# Mutating an antibody Fv against a head decoration protein

The target was a head decoration protein from Negativicutes: MAELITTTTGVHYDDLIGGTNVSVVTANVAVSGATLARGALLTVTDGTAAASAKGAAANAILAASVVAEDTVATVYVKGQFNRESVIVAEGDDINSHEAELRNVGIYLTSLKG

The starting Fv, with heavy (HC) and light (LC) chains each numbered sequentially, was: VH: EVQLQQSGAELVKPGASVKLSCTASGFSIRDLAIHWVKQRPEKGLEWIGRIFLGKGSIKYDPKFQDKATITADTSSNTAYLQLSSLTSEDTAVYYCAGQRFAYIDYWGQGTTLTVSS VL: DIQMTQSPASLSASVGETVTITCRASGNISNQLAWYQQKQGKSPQLLVYNANYLYDGVPSRFSGSGSGTQYSLKINSLQPEDFGSYYCQHLFSTPLTFGGGTKLEIK

In silico complex, binder last:
């Protein structure tokens, strides 16, 4: 029954993008030793992305999944993103980051039913 | 909440193959890196490999590259570990574990595989 | 490939004591290190990630430290539920190897 399923970055059932009223802007940043799914909340410091620890300041969202061997990550630095689809550290609350994300041009929306 | 449910215990003969399953609920397996981990009786943990469909990546520890095959099926939200040419050295508990952030925090309950003639 | 050397292999201690478990990586892993607890007959449970961040719900008597190739897990004021096995794992590059484990037993 099971088959290897290969998917391309950004091509799956995608609930992350929350709208087009704000243009999506991406950047390429350094990453090392990370395995993270698309939609992960990130802290980019001095051009290097890391997953945002619980309660840490955040300023980007991972645009394409990465694995430990990757040295570059594509991240969203501006746009509209559904809060339900952003992945945060266990025990963290995406809504507590809303004001700081807005300050960098990242706007949280909600999934439409 | 993400939960990983593994298939039941297996008793198999040397030389056979077995396919162990790990079904995710609460989250799509496409957005989880699924790791497989072996633990022999009274031994430590050994990383076998990982499949991450969202990246299109499958990696193995070289020690398991000729023993193990990791696959996944998004329609059933299930990852699989196939072990071939079984010997007594393959007798172990096998865990699947899930990762979607900077850590591996979702662990299945383990599947006991016994290889006995 | 990066190998993890974990010590000690076993450790006896009394409730209330403070213990430290160490892991050495054969190469720099840039704090990409996790610590797990495994109780007899149970699945491993994450305690610490990225060397020094506590996973949600883990008691504050656990702490991780280290950098580069040297890392430690400290357990202050041991409680009865802390006895079991502990493993480190690096997450820096595949293969994502575990340390050999530490069995923490009641003295």
């Amino acid at each position: 029954m099971a088959e290897l399923i290969t998917t391309t970055t950004g091509v799956h059932y995608d609930d992350l993008i929350g709208g087009t009223n704000v243009s999506v802007v991406t950047a390429n940043v350094a990453v090392s030793g990370a395995t993270l799914a698309r939609g992960a909340l990130l802290t980019v410091t001095d051009g290097t992305a890391a997953a945002s620890a619980k309660g840490a300041a955040a300023n980007a969202i991972l645009a394409a999944s990465v694995v430990a061997e990757d040295t570059v990550a594509t991240v969203y630095v501006k746009g509209q993103f559904n809060r339900e689809s952003v992945i945060v550290a266990e025990g963290d609350d995406i809504n507590s980051h809303e004001a700081e994300l807005r300050n960098v041009g990242i706007y949280l929306t909600s999934l439409k039913g | 909440e993400v939960q990983l449910q593994q298939s039941g215990a297996e008793l198999v003969k040397p030389g056979a193959s077995v396919k162990l399953s790990c079904t995710a609920s609460g989250f799509s397996i496409r957005d989880l890196a699924i790791h497989w981990v072996k633990q022999r009786p009274e031994k430590g943990l050994e990383w076998i490999g990982r499949i991450f469909l969202g990246k299109g990546s499958i990696k193995y520890d070289p020690k398991f590259q000729d023993k193990a095959t990791i696959t996944a099926d998004t329609s059933s939200n299930t990852a699989y570990l196939q072990l071939s040419s079984l010997t007594s050295e393959d007798t172990a508990v096998y865990y699947c574990a899930g990762q979607r952030f900077a850590y591996i925090d979702y662990w299945g309950q383990g599947t006991t595989l016994t290889v006995s003639s | 490939d990066i190998q993890m050397t974990q010590s000690p292999a076993s450790l006896s201690a009394s409730v209330g004591e403070t213990v430290t478990i160490t892991c050495r990586a054969s190469g720099n892993i840039s704090n990409q290190l996790a610590w797990y607890q495994q109780k007899q007959g149970k699945s491993p449970q994450l305690l610490v990630y990225n060397a020094n961040y506590l996973y949600d719900g883990v008691p504050s008597r656990f702490s991780g430290s280290g950098s580069g190739t040297q890392y430690s897990l400290k357990i202050n004021s041991l409680q009865p539920e802390d006895f079991g096995s502990y493993y480190c794992q690096h997450l820096f590059s595949t293969p994502l190897t575990f340390g050999g484990g530490t069995k923490l037993e009641i003295k």

All structures and binding effects described here were predicted by computation, and none was measured.

## 1. HC F101Q

HC F101Q, in CDR-H3, was predicted to be strongly deleterious relative to the starting design, the first reference. HC Phe101 had nestled among target Leu36, Ala40, Ala51, Ser52, Ile87, Val88 and Ala89, whereas the glutamine candidate could not be placed reliably on the target. That patch is mostly nonpolar, so a flexible, polar amide was probably a poor substitute for an aromatic ring.

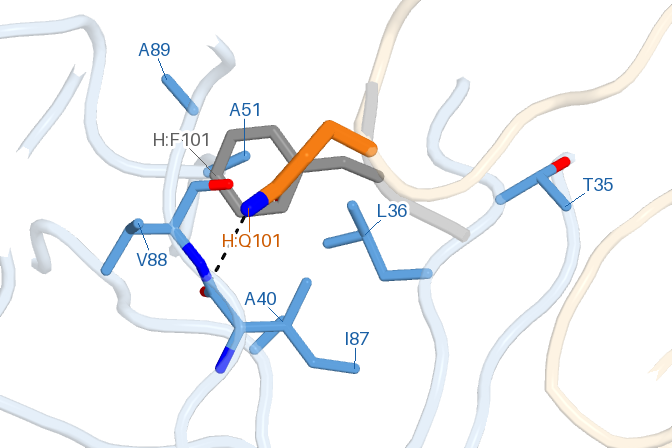
HC F101Q near target Leu36, Ala40, Ala51 and Ile87, with the old side chain in gray, the new one in orange and target residues in blue. These views use one predicted model apiece and draw its polar contacts as dashes; the discussion ignores those that don't recur across predictions.

## 2. HC F52I

With HC F52I in CDR-H2, the candidate underperformed badly in silico. HC Phe52 had lain against target Thr35, Leu36, Ala37, Ser65 and Val67, and isoleucine left the binding mode uncertain. Hydrophobicity alone was apparently insufficient: a shorter, branched side chain may not cover the surface that a flat ring does.

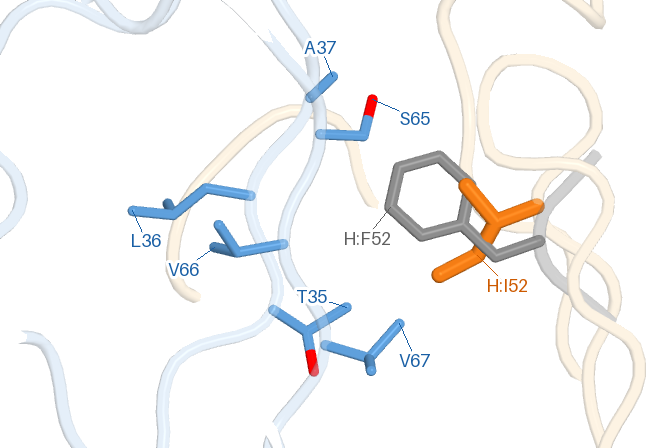
HC F52I with target Thr35, Leu36, Ala37, Ser65 and Val67.

## 3. HC L53P

The CDR-H2 mutation HC L53P was predicted to be neutral. Neither leucine nor proline kept a consistent contact with the target, which may explain the tolerance. Elsewhere, HC Arg50 formed a salt bridge with target Glu69 and HC Lys59 settled against the same glutamate, without a net benefit. The reference stayed as it was.

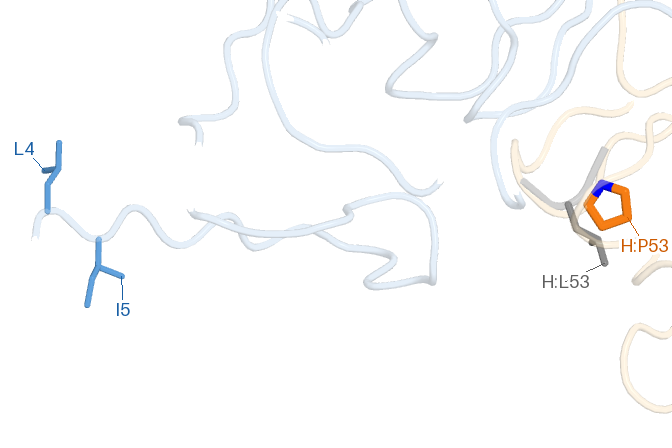
HC L53P with target Leu4 and Ile5.

## 4. HC K55V

HC K55V, also in CDR-H2, performed on a par with the reference in silico and was not kept. HC Lys55 had touched target Ser65 and Val67 and formed a salt bridge with target Asp70. Valine gave up the bridge, kept the other contacts and added target Val66. HC Ser57 also pressed closer to target Val67, and HC Arg50 and Lys59 again engaged target Glu69. The salt bridge therefore seemed dispensable, perhaps because the new contacts offset it.

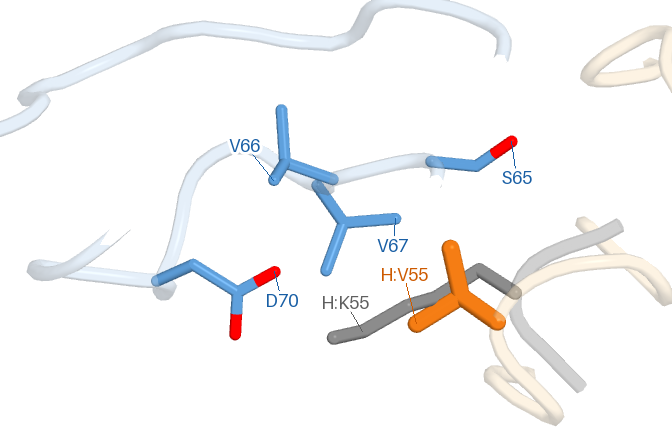
HC K55V with target Ser65, Val66, Val67 and Asp70.

## 5. HC S57L

A large deleterious effect was predicted for HC S57L. This CDR-H2 serine had only grazed target Val67, and leucine yielded no dependable model of the complex. Although leucine beside valine is chemically reasonable, the extra bulk may have crowded the loop or the target. There were no reliable contacts with which to check that idea.

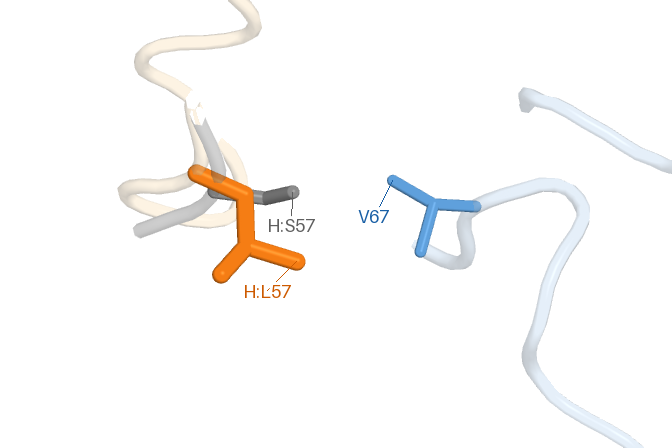
HC S57L beside target Val67.

## 6. HC F52Y

HC F52Y underperformed the reference by a wide margin in silico. Tyrosine retained the phenylalanine's contacts with target Thr35, Ala37, Ser65 and Val67 but lost Leu36, and the Fv shifted on the target. HC Lys55 left target Ser65, and the backbone hydrogen bond between HC Arg100 and target Ala37 broke, although HC Arg50 and Lys59 picked up target Glu69. Together with the isoleucine result, this suggested a site closely fitted to phenylalanine, where even an added hydroxyl was hard to accommodate.

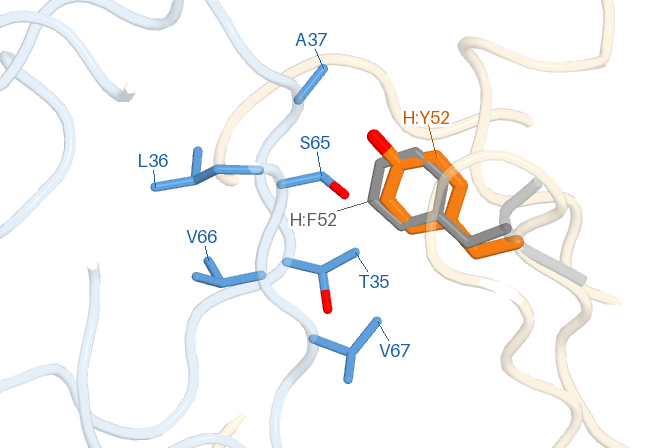
HC F52Y with target Thr35, Leu36, Ala37, Ser65 and Val67.

## 7. LC S93R

LC S93R, in CDR-L3, was predicted to be beneficial, and this candidate became the reference. Serine and arginine alike made only marginal contact with target Ala68, so the contacts did not explain the gain. A positive charge might suit the neighborhood of target Glu69 and Asp70, but no new salt bridge appeared.

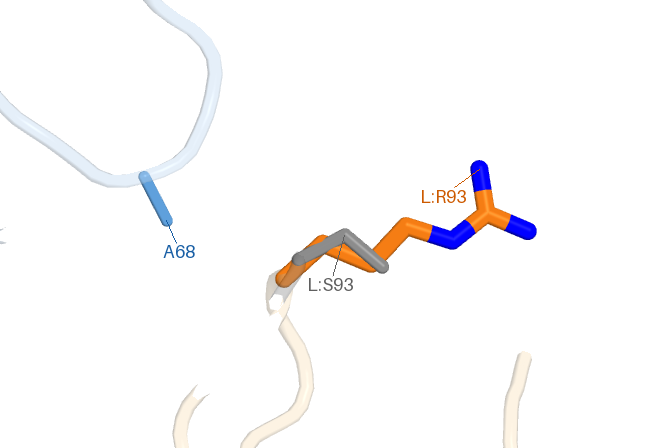
LC S93R beside target Ala68.

## 8. HC F101Q

On the reference carrying LC Arg93, HC F101Q was predicted to be highly deleterious. Glutamine hydrogen-bonded to the backbone of target Ile87 and still touched Val88 and Ala89, but lost the ring's contacts with target Leu36, Ala40, Ala51 and Ser52. Hydrogen bonds from HC Gln99 and Arg100 to the backbone of target Thr35 and Ala37, respectively, also disappeared.

In exchange, HC Phe27 reached target Ile87, HC Tyr106 hydrogen-bonded to target Glu90, and LC Asp56 no longer sat close to that like charge. Apparently none of this made up for the lost nonpolar packing.

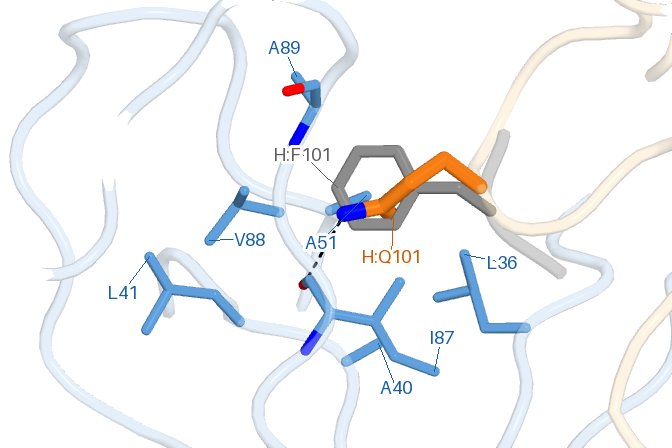
HC F101Q with target Leu36, Ala40, Ala51, Ile87, Val88 and Ala89.

## 9. LC Y55P

The candidate with LC Y55P in CDR-L2 underperformed severely in silico. LC Tyr55 had rested against target Glu90, which proline hardly reached. Neighboring LC Asp56 also lost contact with that glutamate, and the backbone hydrogen bond from HC Arg100 to target Ala37 vanished. Separating the two acids should have eased repulsion, so the cost more likely came from losing the ring, constraining the backbone, or both.

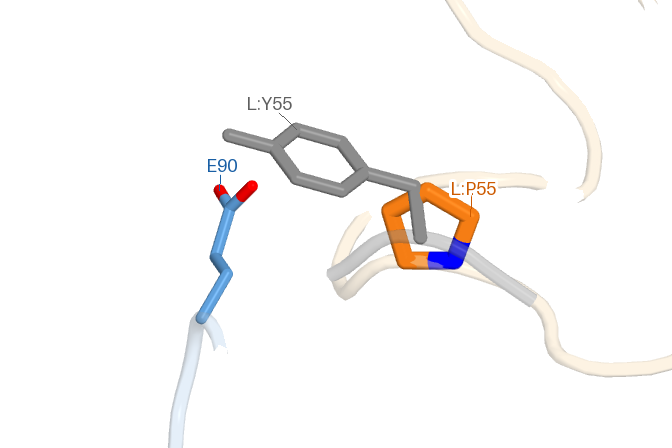
LC Y55P beside target Glu90.

## 10. HC R100E

Reversing a CDR-H3 charge with HC R100E was predicted to be deleterious. Glutamate preserved both the backbone hydrogen bond to target Ala37 and the contact with target Ile87, so no lost interaction accounted for the result. Electrostatics was a plausible cause, since the site already included the acidic target residues Glu69, Asp70 and Glu90.

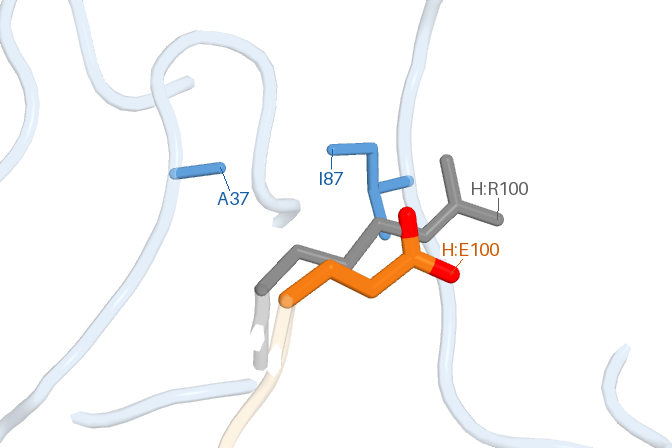
HC R100E with target Ala37 and Ile87.

## 11. HC G54A

For HC G54A in CDR-H2, the predicted effect was neutral, and the reference was unchanged. Alanine, like glycine, only brushed target Ser65, while adjacent HC Lys55 lost its contact with that serine. There seemed to be room for a methyl group here, but little for it to do.

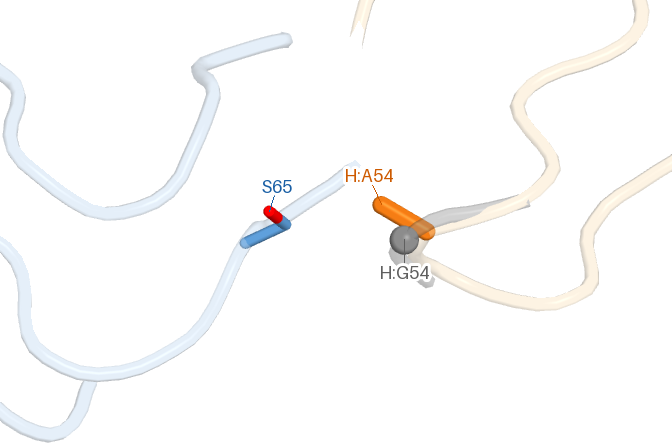
HC G54A beside target Ser65.

## 12. HC R100K

HC R100K outperformed the reference in silico and was carried forward alongside LC S93R. Lysine kept the contact with target Ile87 but not the backbone hydrogen bond to target Ala37. Meanwhile, HC Phe27 came against target Ile87 and HC Tyr106 gained a hydrogen bond to target Glu90.

The slimmer cation may have let neighboring residues approach while retaining the charge that glutamate had reversed. Those same new contacts had appeared in candidate 8, however, so they were no guarantee of improvement.

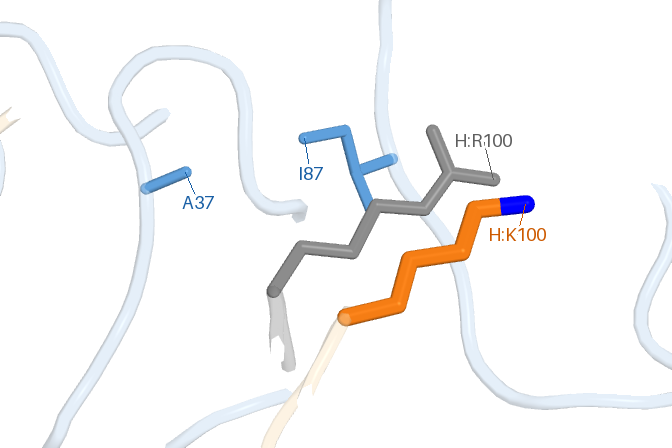
HC R100K with target Ala37 and Ile87.

## 13. HC F101Q

With HC Lys100 now next door, HC F101Q fell far short of the reference in silico. Of the patch that phenylalanine had covered, glutamine touched only target Val88 and Ala89. A contact between HC Arg30 and target His12 returned, but evidently could not compensate.

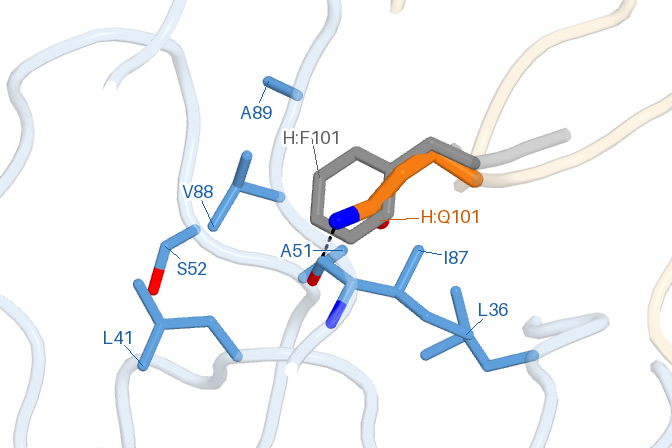
HC F101Q with target Leu36, Ala51, Ser52, Ile87, Val88 and Ala89.

## 14. LC Q32N

A beneficial effect was predicted for LC Q32N in CDR-L1, and it joined the earlier two mutations in a new reference. Both amides lay against target Gly33, so the contacts offered no clear explanation. Asparagine is a methylene shorter, and may have fitted against the exposed backbone with less loss of flexibility.

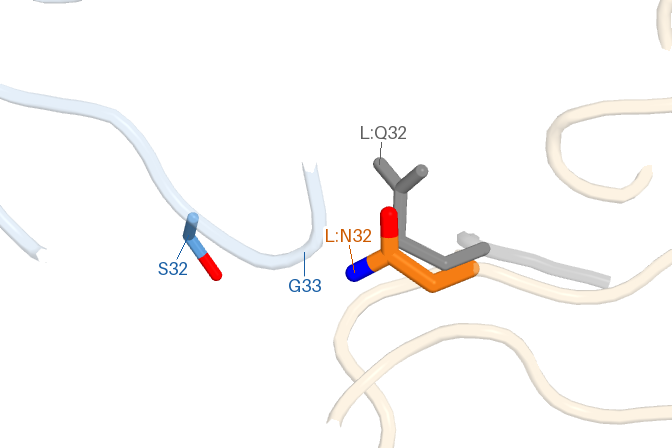
LC Q32N with target Ser32 and Gly33.

## 15. HC F101Q

Made on the reference containing LC Asn32, HC F101Q was predicted to be strongly deleterious. The broad footprint of the ring again shrank to target Val88 and Ala89. HC Gln99 also lost its hydrogen bond to the backbone of target Thr35, and LC Asn32 came away from target Gly33. The phenylalanine thus appeared to steady the interface beyond its own patch.

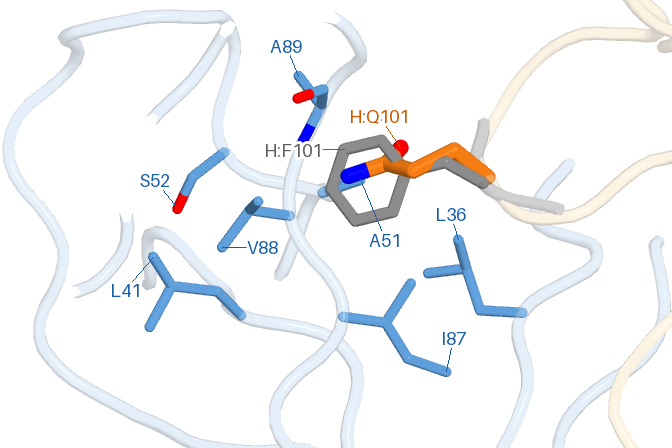
HC F101Q with target Leu36, Ala51, Ser52, Ile87, Val88 and Ala89.

## 16. HC D31K

The CDR-H1 charge reversal HC D31K was predicted to be neutral and was not retained. Aspartate had skimmed target Ala37, and lysine did the same while also lightly touching target Ile87. The position was probably too peripheral to matter much, and added positive charge was not helpful everywhere.

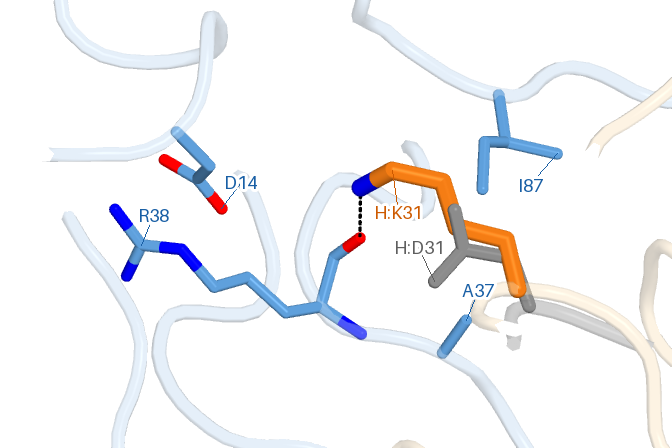
HC D31K with target Asp14, Ala37, Arg38 and Ile87.

## 17. LC L91Y

LC L91Y, in CDR-L3, underperformed in silico. Leucine and tyrosine both made only glancing contact with target Gly33 and Ala68, leaving the decline unexplained. The larger, more polar ring may have fitted poorly among the surrounding antibody loops.

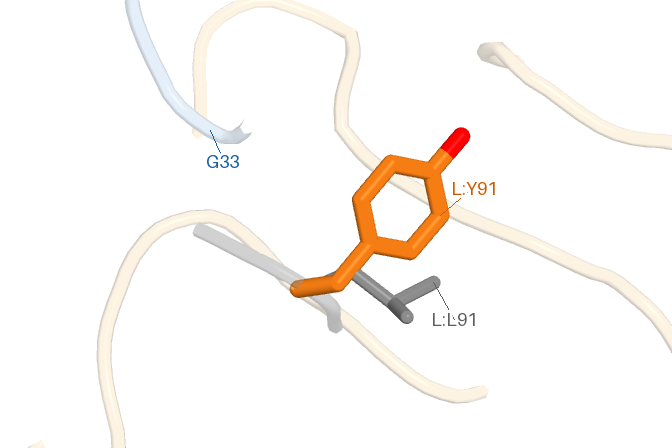
LC L91Y beside target Gly33.

## The best design and what the predictions favored

The best design was candidate 14, which combined HC R100K, LC S93R and LC Q32N. It far outperformed the starting Fv in silico, and its interface was modelled with confidence.

Its sequence was: VH: EVQLQQSGAELVKPGASVKLSCTASGFSIRDLAIHWVKQRPEKGLEWIGRIFLGKGSIKYDPKFQDKATITADTSSNTAYLQLSSLTSEDTAVYYCAGQKFAYIDYWGQGTTLTVSS VL: DIQMTQSPASLSASVGETVTITCRASGNISNNLAWYQQKQGKSPQLLVYNANYLYDGVPSRFSGSGSGTQYSLKINSLQPEDFGSYYCQHLFRTPLTFGGGTKLEIK

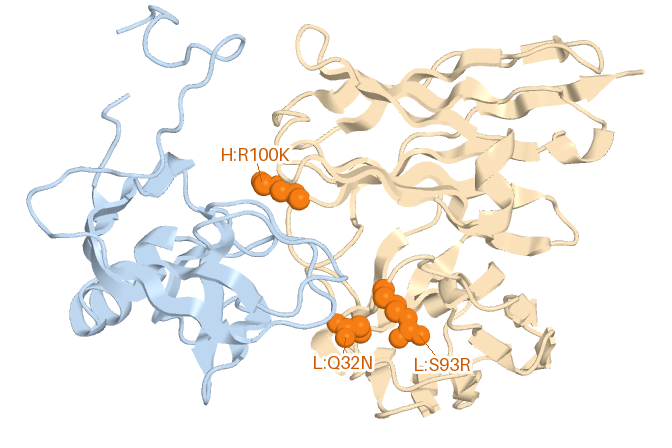
The whole final complex, with the target in pale blue, the Fv in pale orange and side chains that differ from the start as orange spheres.

Above all, the predictions favored two phenylalanines. HC Phe101 covered the largely nonpolar patch around target Leu36, Ala40, Ala51 and Ile87, while HC Phe52 spanned target Thr35 to Ala37, Ser65 and Val67. LC Tyr55, against target Glu90, was also strongly preferred to proline.

Polar contacts surrounded these rings: HC Gln99 with the backbone of target Thr35, HC Tyr103 and Tyr106 with target Glu90, LC Thr94 with target Glu69, and LC Asp56 with target Lys54. None of these Fv residues was mutated, so their individual value remained unknown.

The predicted gains came from a cation at HC 100, with lysine preferred to arginine, an arginine at LC 93 and a shorter amide at LC 32. HC 31, 53, 54 and 55 each tolerated the one substitution tried. The predictions argued against glutamine at HC 101, isoleucine or tyrosine at HC 52, proline at LC 55, an acid at HC 100, and added bulk at HC 57 or LC 91.